Designing a nanobody against a Solanoideae knottin

The target was a knottin scorpion toxin-like domain-containing protein from Solanoideae: MEHFFKVIFLLVLISIGYAEAKDCVEWSKTYKGFCRAQKCRDACISEGFTNGYCVSLRRYRRCSCSKPCIFNNYLP

The starting binder was a 120-residue nanobody: EVQLAESGGGLVEPGGSLRLSCAASGRTSSILYMGWGRQAPGKQRELVATISTGGITNYVDSVKGRFTISRDNAKNTVYLQMNSLKPEDTAVYYCNALYEVSPTRMIMSWGQGTQVTVSS

Here is the predicted structure of the unmutated complex.
Amino acid sequence: MEHFFKVIFLLVLISIGYAEAKDCVEWSKTYKGFCRAQKCRDACISEGFTNGYCVSLRRYRRCSCSKPCIFNNYLP
Amino acid sequence: EVQLAESGGGLVEPGGSLRLSCAASGRTSSILYMGWGRQAPGKQRELVATISTGGITNYVDSVKGRFTISRDNAKNTVYLQMNSLKPEDTAVYYCNALYEVSPTRMIMSWGQGTQVTVSS
């Protein structure tokens, strides 16, 4: 029941605004080791995000998790 | 926030070339990287190429040796040179930027997309 209501709420908010143009991103809290695309995506989905991307910065690839910015006042 | 404007898509024959451009405006000093993703019909959006502010590039295996990403830091603009195009490269190409809003939170902005069609 609660998850179903949250899904409906999410769909309504997406249809109203520009949430699809921006994703809210955090580093994965559970992913360990060298970032591999499918494993990063799977880890991020397990953490409640909708996708995951490997980010290459300097000498390492780190797993970042993304979701639509629906309820996020990302500024300030 | 960061706004992105991409251009350069179009229709091209197999083996041809296209160059995509993307200009960033707004909070550009917070950008960690810029790049390009693509989405073909019925498929998930995938990152194709990224370039960090320090010049570190990364490519998905299917485009290595054919696509080159570059950056003009003075103009906050990235380019994707696409050579030896194949029908499987057909997709909507989206510019993206990852930027920081706090030590623990980042935003990934996507452009409106530009269609690339590789067809005889």

The site comprised the target's strand residues D23 to W27 and Y53 to V55, nearby loop residues such as K22, S56, L57 and R61, and R41 on a helix. In the starting design, the binder's CDR3 paired with the first of these strands, M106 and M108 forming backbone hydrogen bonds to target V25 and D23. Binder Y33 rested against target V55, while framework residues L47 and Q44 met target Y53 and R41. Numbering runs sequentially along each chain and follows no antibody scheme.

All structures and outcomes here were computed, and no binding was measured. Each trial made one mutation in the current lead, initially the starting design.

Trial 1. The binder bearing R105D was predicted to stick to the target less well than the current lead. In CDR3, R105 had only grazed target V25, and with aspartate the complex could not be placed reliably. A negative charge near target E26 may have been unwelcome, although no dependable contacts were available to show it.

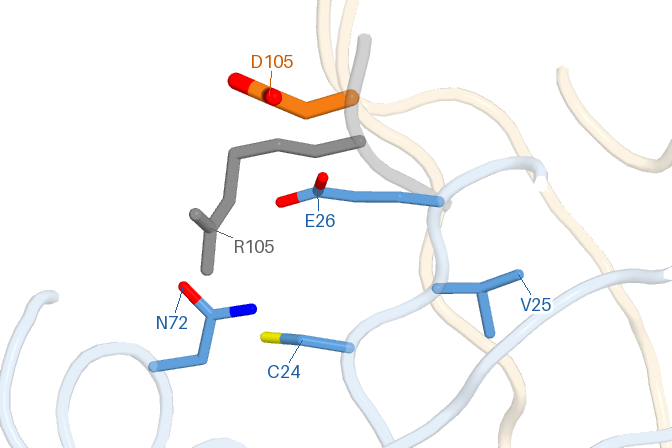
R105D near target V25 and E26, with the old side chain gray, the new one orange and target residues blue. Only one of the repeated predictions is pictured each time, with dashes for its possible hydrogen bonds; the text goes by what most predictions agree on, which may be fewer bonds.

Trial 2. In a word, the prediction for R105P was worse, and by a wide margin. Again a faint touch on target V25 gave way to an uncertain binding arrangement. Proline restricts the backbone, so it plausibly disturbed the strand pairing that began next door at binder M106.

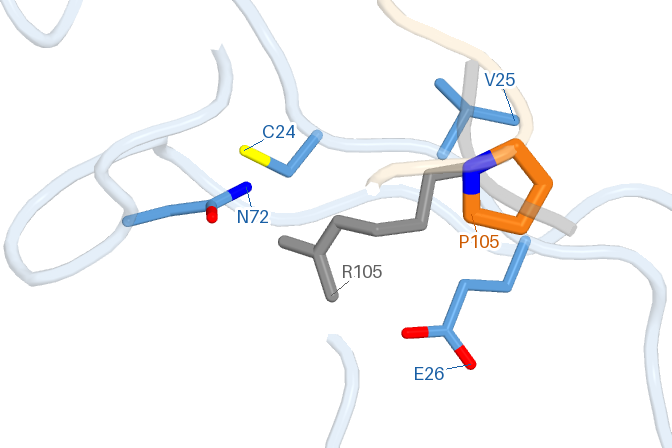
R105P laid onto the earlier design's pose, beside target C24, V25 and E26.

Trial 3. Applied to the current lead, N58D was predicted to favor binding. The CDR2 asparagine had merely brushed target S56 and R61. Aspartate settled against S56, hydrogen-bonded to it and formed a salt bridge with R61, while binder S52 gained contact with target L57. The two side chains are nearly the same size, so the likely benefit was a negative charge facing arginine. This variant became the current lead.

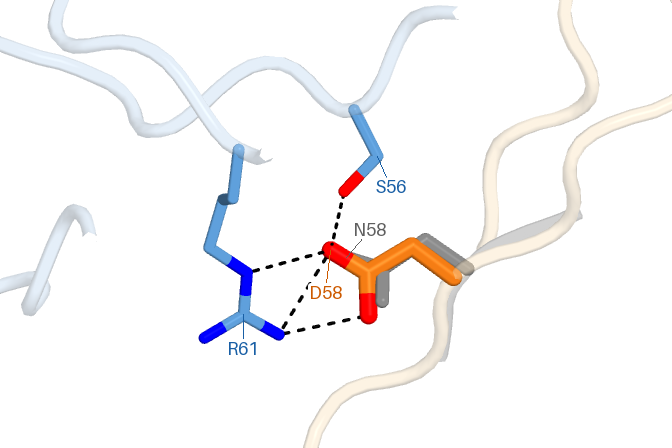
N58D with target S56 and R61.

Trial 4. For modelled binding, the Y99D variant was essentially unchanged. The CDR3 tyrosine had lightly touched target K22, and aspartate made no lasting contact. K22 traded its salt bridge with binder E1 for hydrogen bonds to binder S109 and the V2 backbone, and binder S52 lost target L57. These shifts may have offset one another, and the mutation was not kept.

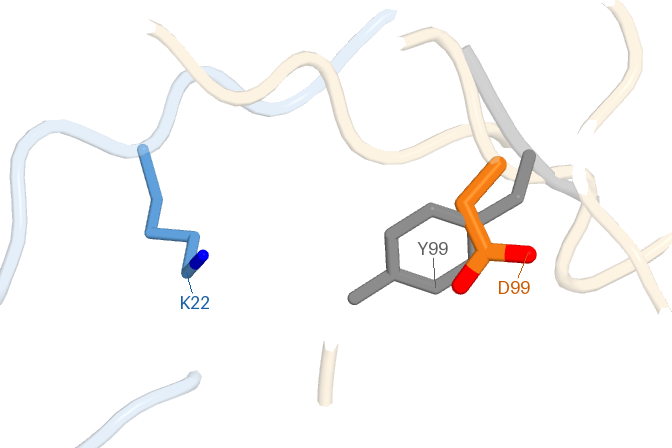
Y99D with target K22.

Trial 5. The binder bearing E100T was expected to hold the target about as well as the current lead. Neither residue at this CDR3 position engaged the target consistently, which probably explains why removing the charge mattered so little. E100 stayed.

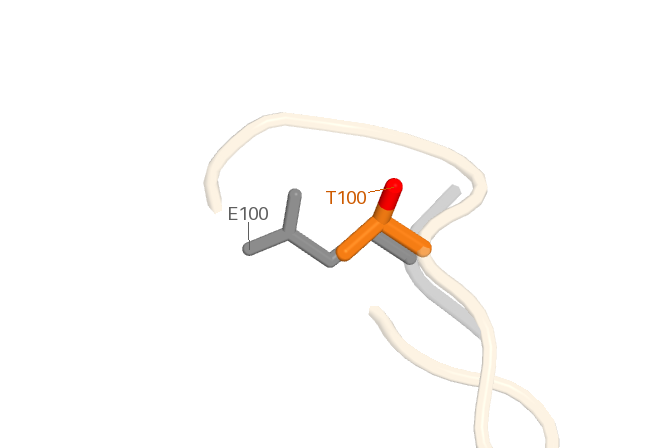
E100T, with no target residue close enough to be drawn.

Trial 6. The computed verdict on S52Q was, in a word, worse. The small CDR2 serine had rested against target L57. Glutamine spread across target S56, L57 and R58, hydrogen-bonding to S56 and to the backbone of S56 and R58. These richer contacts did not explain the decline. Perhaps fitting a longer side chain against this loop carried a cost of its own.

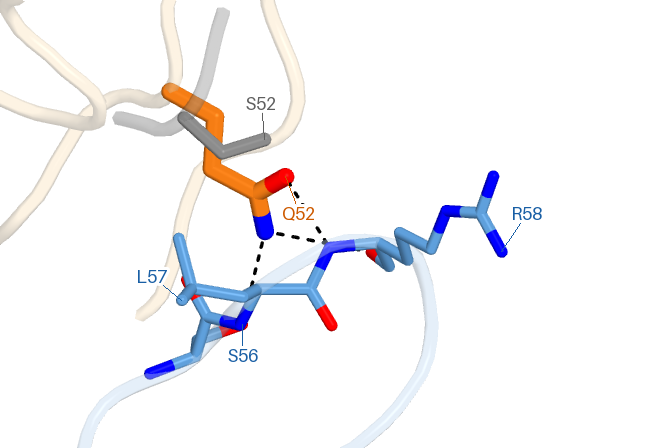
S52Q with target S56, L57 and R58.

Trial 7. Applied to the current lead, R105T was neutral for predicted binding. Arginine had skimmed target V25 and N73, and threonine skimmed only V25. Elsewhere, binder I107 gained contact with target C24, and binder W110 lost its packing against target A21. Position 105 apparently needed no positive charge, so the earlier declines more likely came from what aspartate and proline introduced. The lead kept R105.

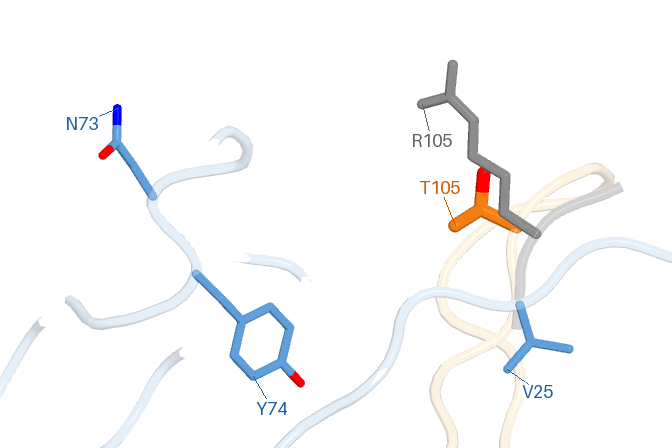
R105T with target V25, N73 and Y74.

Trial 8. In predicted binding, the M106F variant was about level with the current lead. Methionine had lain across target V25, E26 and W27. Phenylalanine retained V25, W27 and the backbone hydrogen bond to V25, but gave up E26. Binder D58 added packing against target R61, and binder W110 lost it against A21. Either large hydrophobic side chain seemed able to cover this patch of strand, and M106 remained.

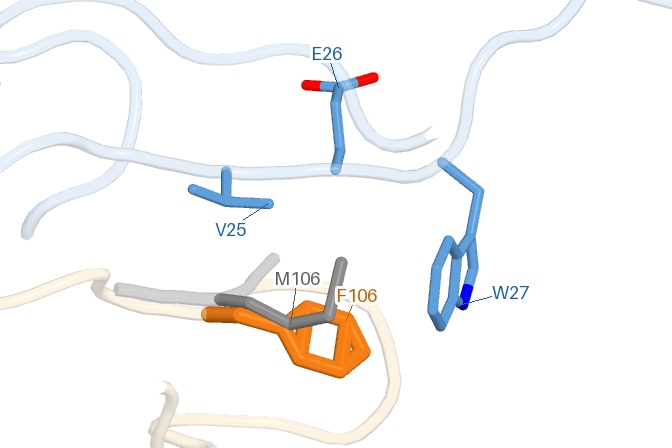
M106F with target V25, E26 and W27.

Trial 9. The binder bearing D58L was predicted to grip the target more weakly than the current lead. Leucine could supply neither the hydrogen bond to target S56 nor the salt bridge to R61, and only grazed those residues and C54. Binder S52 and M108 also lost their packing against target L57 and Y53, respectively. Hydrophobic bulk appeared to be a poor substitute for a carboxylate at this polar spot, so D58 stayed.

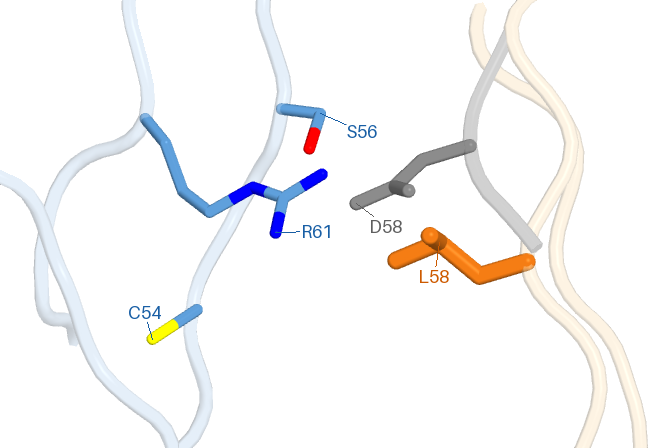
D58L with target C54, S56 and R61.

Trial 10. Put in a word, the predicted effect of I107E was neutral. The CDR3 isoleucine had leaned on target K22. Glutamate kept that contact, added a salt bridge to the lysine and reached target C69. Binder M108 gained target V25, while binder W110 lost its packing against A21. An exposed salt bridge may barely repay the cost of stripping water from its charges, and this mutation was not carried forward.

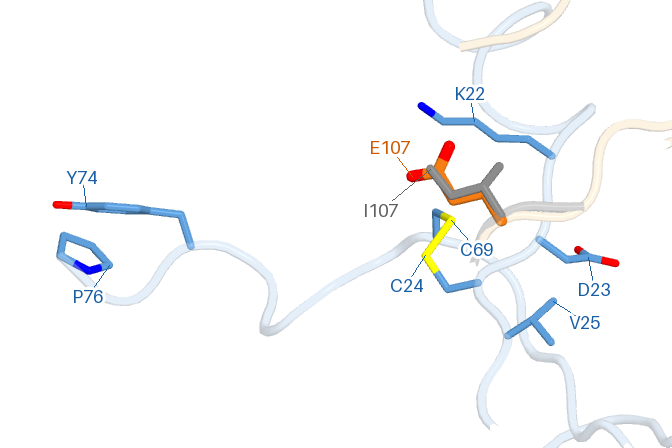
I107E with target residues including K22 and C69.

Trial 11. Applied to the current lead, S52L was predicted to disfavor binding. Leucine kept the serine's contact with target L57 and added S56, so again the contacts did not account for the result. A polar and a nonpolar replacement had now both fared worse, suggesting that their shared extra size was the problem. S52 was retained.

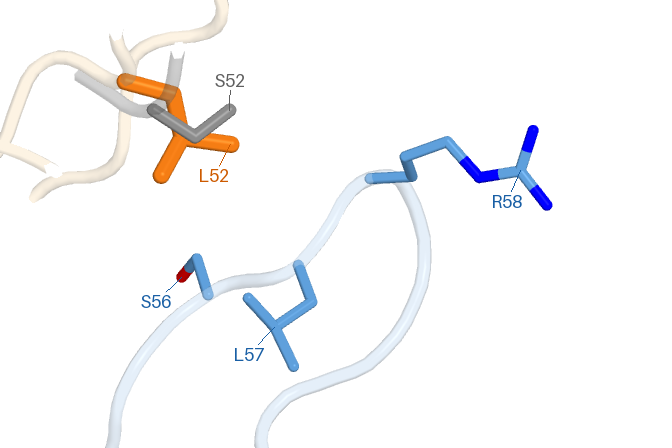
S52L with target S56, L57 and R58.

Trial 12. As for computed binding, the I107M variant was little changed. Methionine lay against target K22, as isoleucine had, and extended to C69. Binder M108 picked up target V25, but binder W110 lost both its packing and its backbone hydrogen bond with A21. Position 107 seemed to accept varied side chains that could lie along the lysine, and I107 stayed.

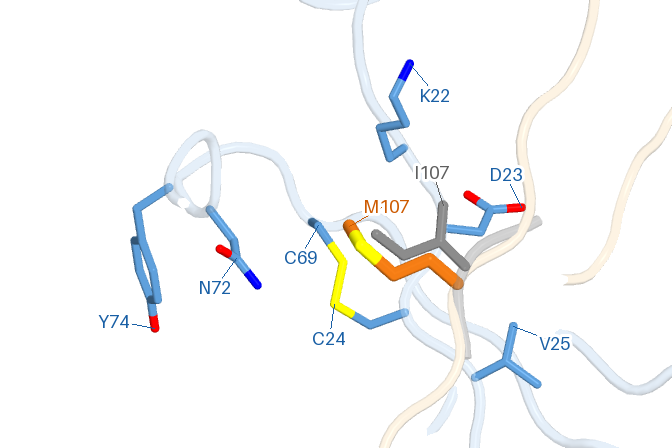
I107M with target residues including K22 and C69.

Trial 13. The binder bearing D58E was expected to bind about as tightly as the current lead. Glutamate reproduced the aspartate's contacts with target S56 and its salt bridge to R61. Binder I107 gained target C24, while binder S52 and M108 lost L57 and Y53. Those same losses had accompanied D58L, which pointed to the missing carboxylate as leucine's real handicap. The lead kept D58.

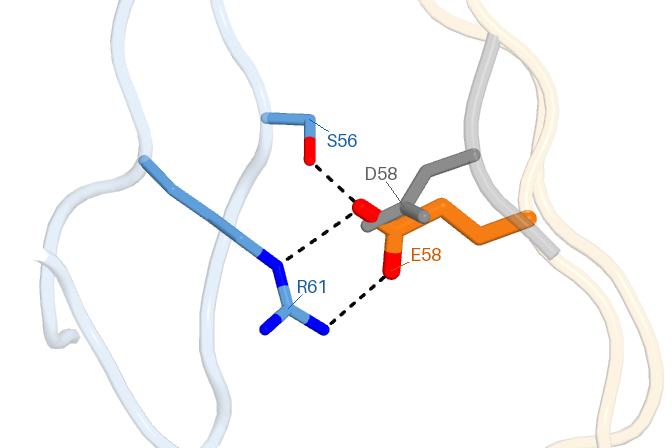
D58E with target S56 and R61.

Trial 14. One word covered the prediction for L32M: neutral. Leucine and methionine both rested against target L57 from CDR1. Swapping similarly sized hydrophobic side chains presumably preserved this nonpolar contact, and L32 remained.

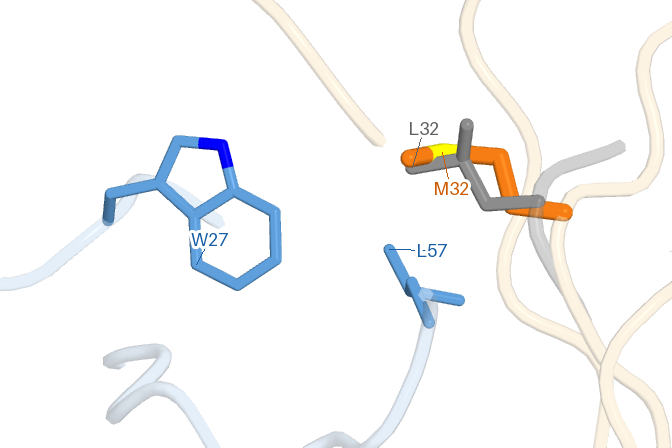
L32M with target W27 and L57.

Trial 15. Introduced into the current lead, S109Y favored binding in the prediction. The CDR3 serine had made only glancing contact with target A21 and K22, whereas tyrosine lay against K22. An aromatic ring suits lysine's long hydrocarbon stem, which may explain the gain. The backbone of binder P103 also formed a hydrogen bond to target W27 and may have contributed, while binder W110 lost its packing against A21. This variant became the current lead.

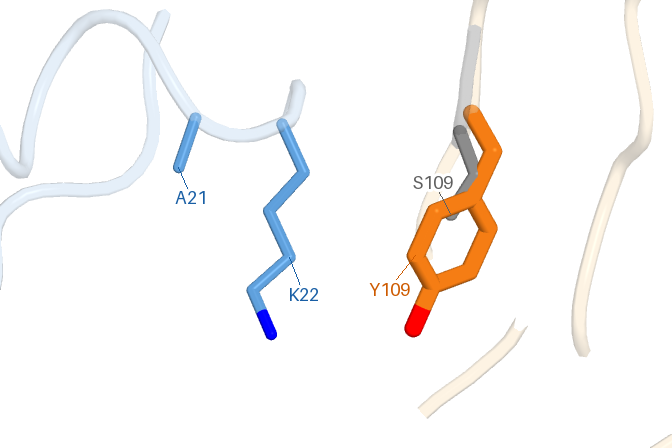
S109Y with target A21 and K22.

Trial 16. In modelled binding, the R105K variant was much the same as the current lead. Arginine had hovered at the edge of target V25, E26 and Y74. Lysine formed a salt bridge with E26 and settled against Y74, yet these firmer contacts brought no clear benefit. As threonine had suggested, positive charge seemed optional here, and R105 stayed.

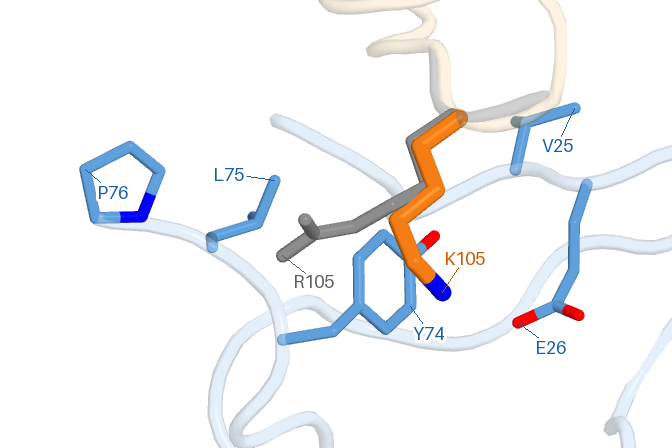
R105K with target V25, E26 and Y74.

The best design overall was N58D/S109Y: EVQLAESGGGLVEPGGSLRLSCAASGRTSSILYMGWGRQAPGKQRELVATISTGGITDYVDSVKGRFTISRDNAKNTVYLQMNSLKPEDTAVYYCNALYEVSPTRMIMYWGQGTQVTVSS

It was predicted to bind far better than the starting design, although confidence in its modelled interface was only moderate.

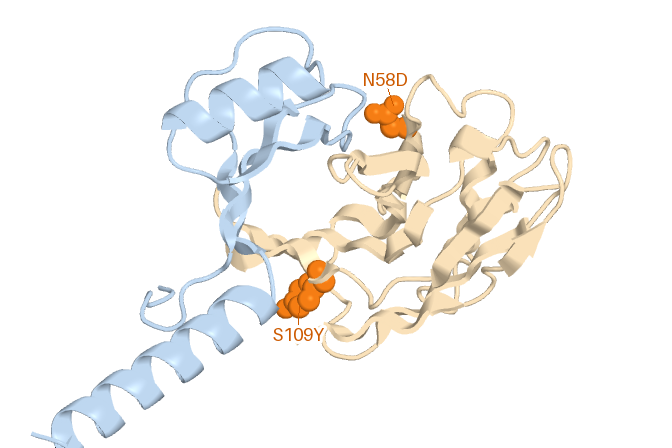
The final complex, with the target pale blue, the binder pale orange and the side chains that differ from the start shown as orange spheres.

For this target, the predictions favor a CDR3 that pairs with the strand at D23 and V25 through the backbone of binder M108 and M106. They favor a large hydrophobic residue at binder position 106 over target V25 and W27, and tyrosine at 109 against target K22. In CDR2, they favor aspartate or glutamate at 58, facing target S56 and R61, and a small serine at 52. Leucine or methionine at binder position 32 suited target L57. Binder Y33, L47, Q44 and W110 also supported the interface, but were never varied.

Binder positions 99, 100 and 107 tolerated the replacements tried, and new salt bridges from 105 or 107 offered no clear advantage. The predictions argue against leucine at 58, larger side chains at 52, and aspartate or especially proline at 105.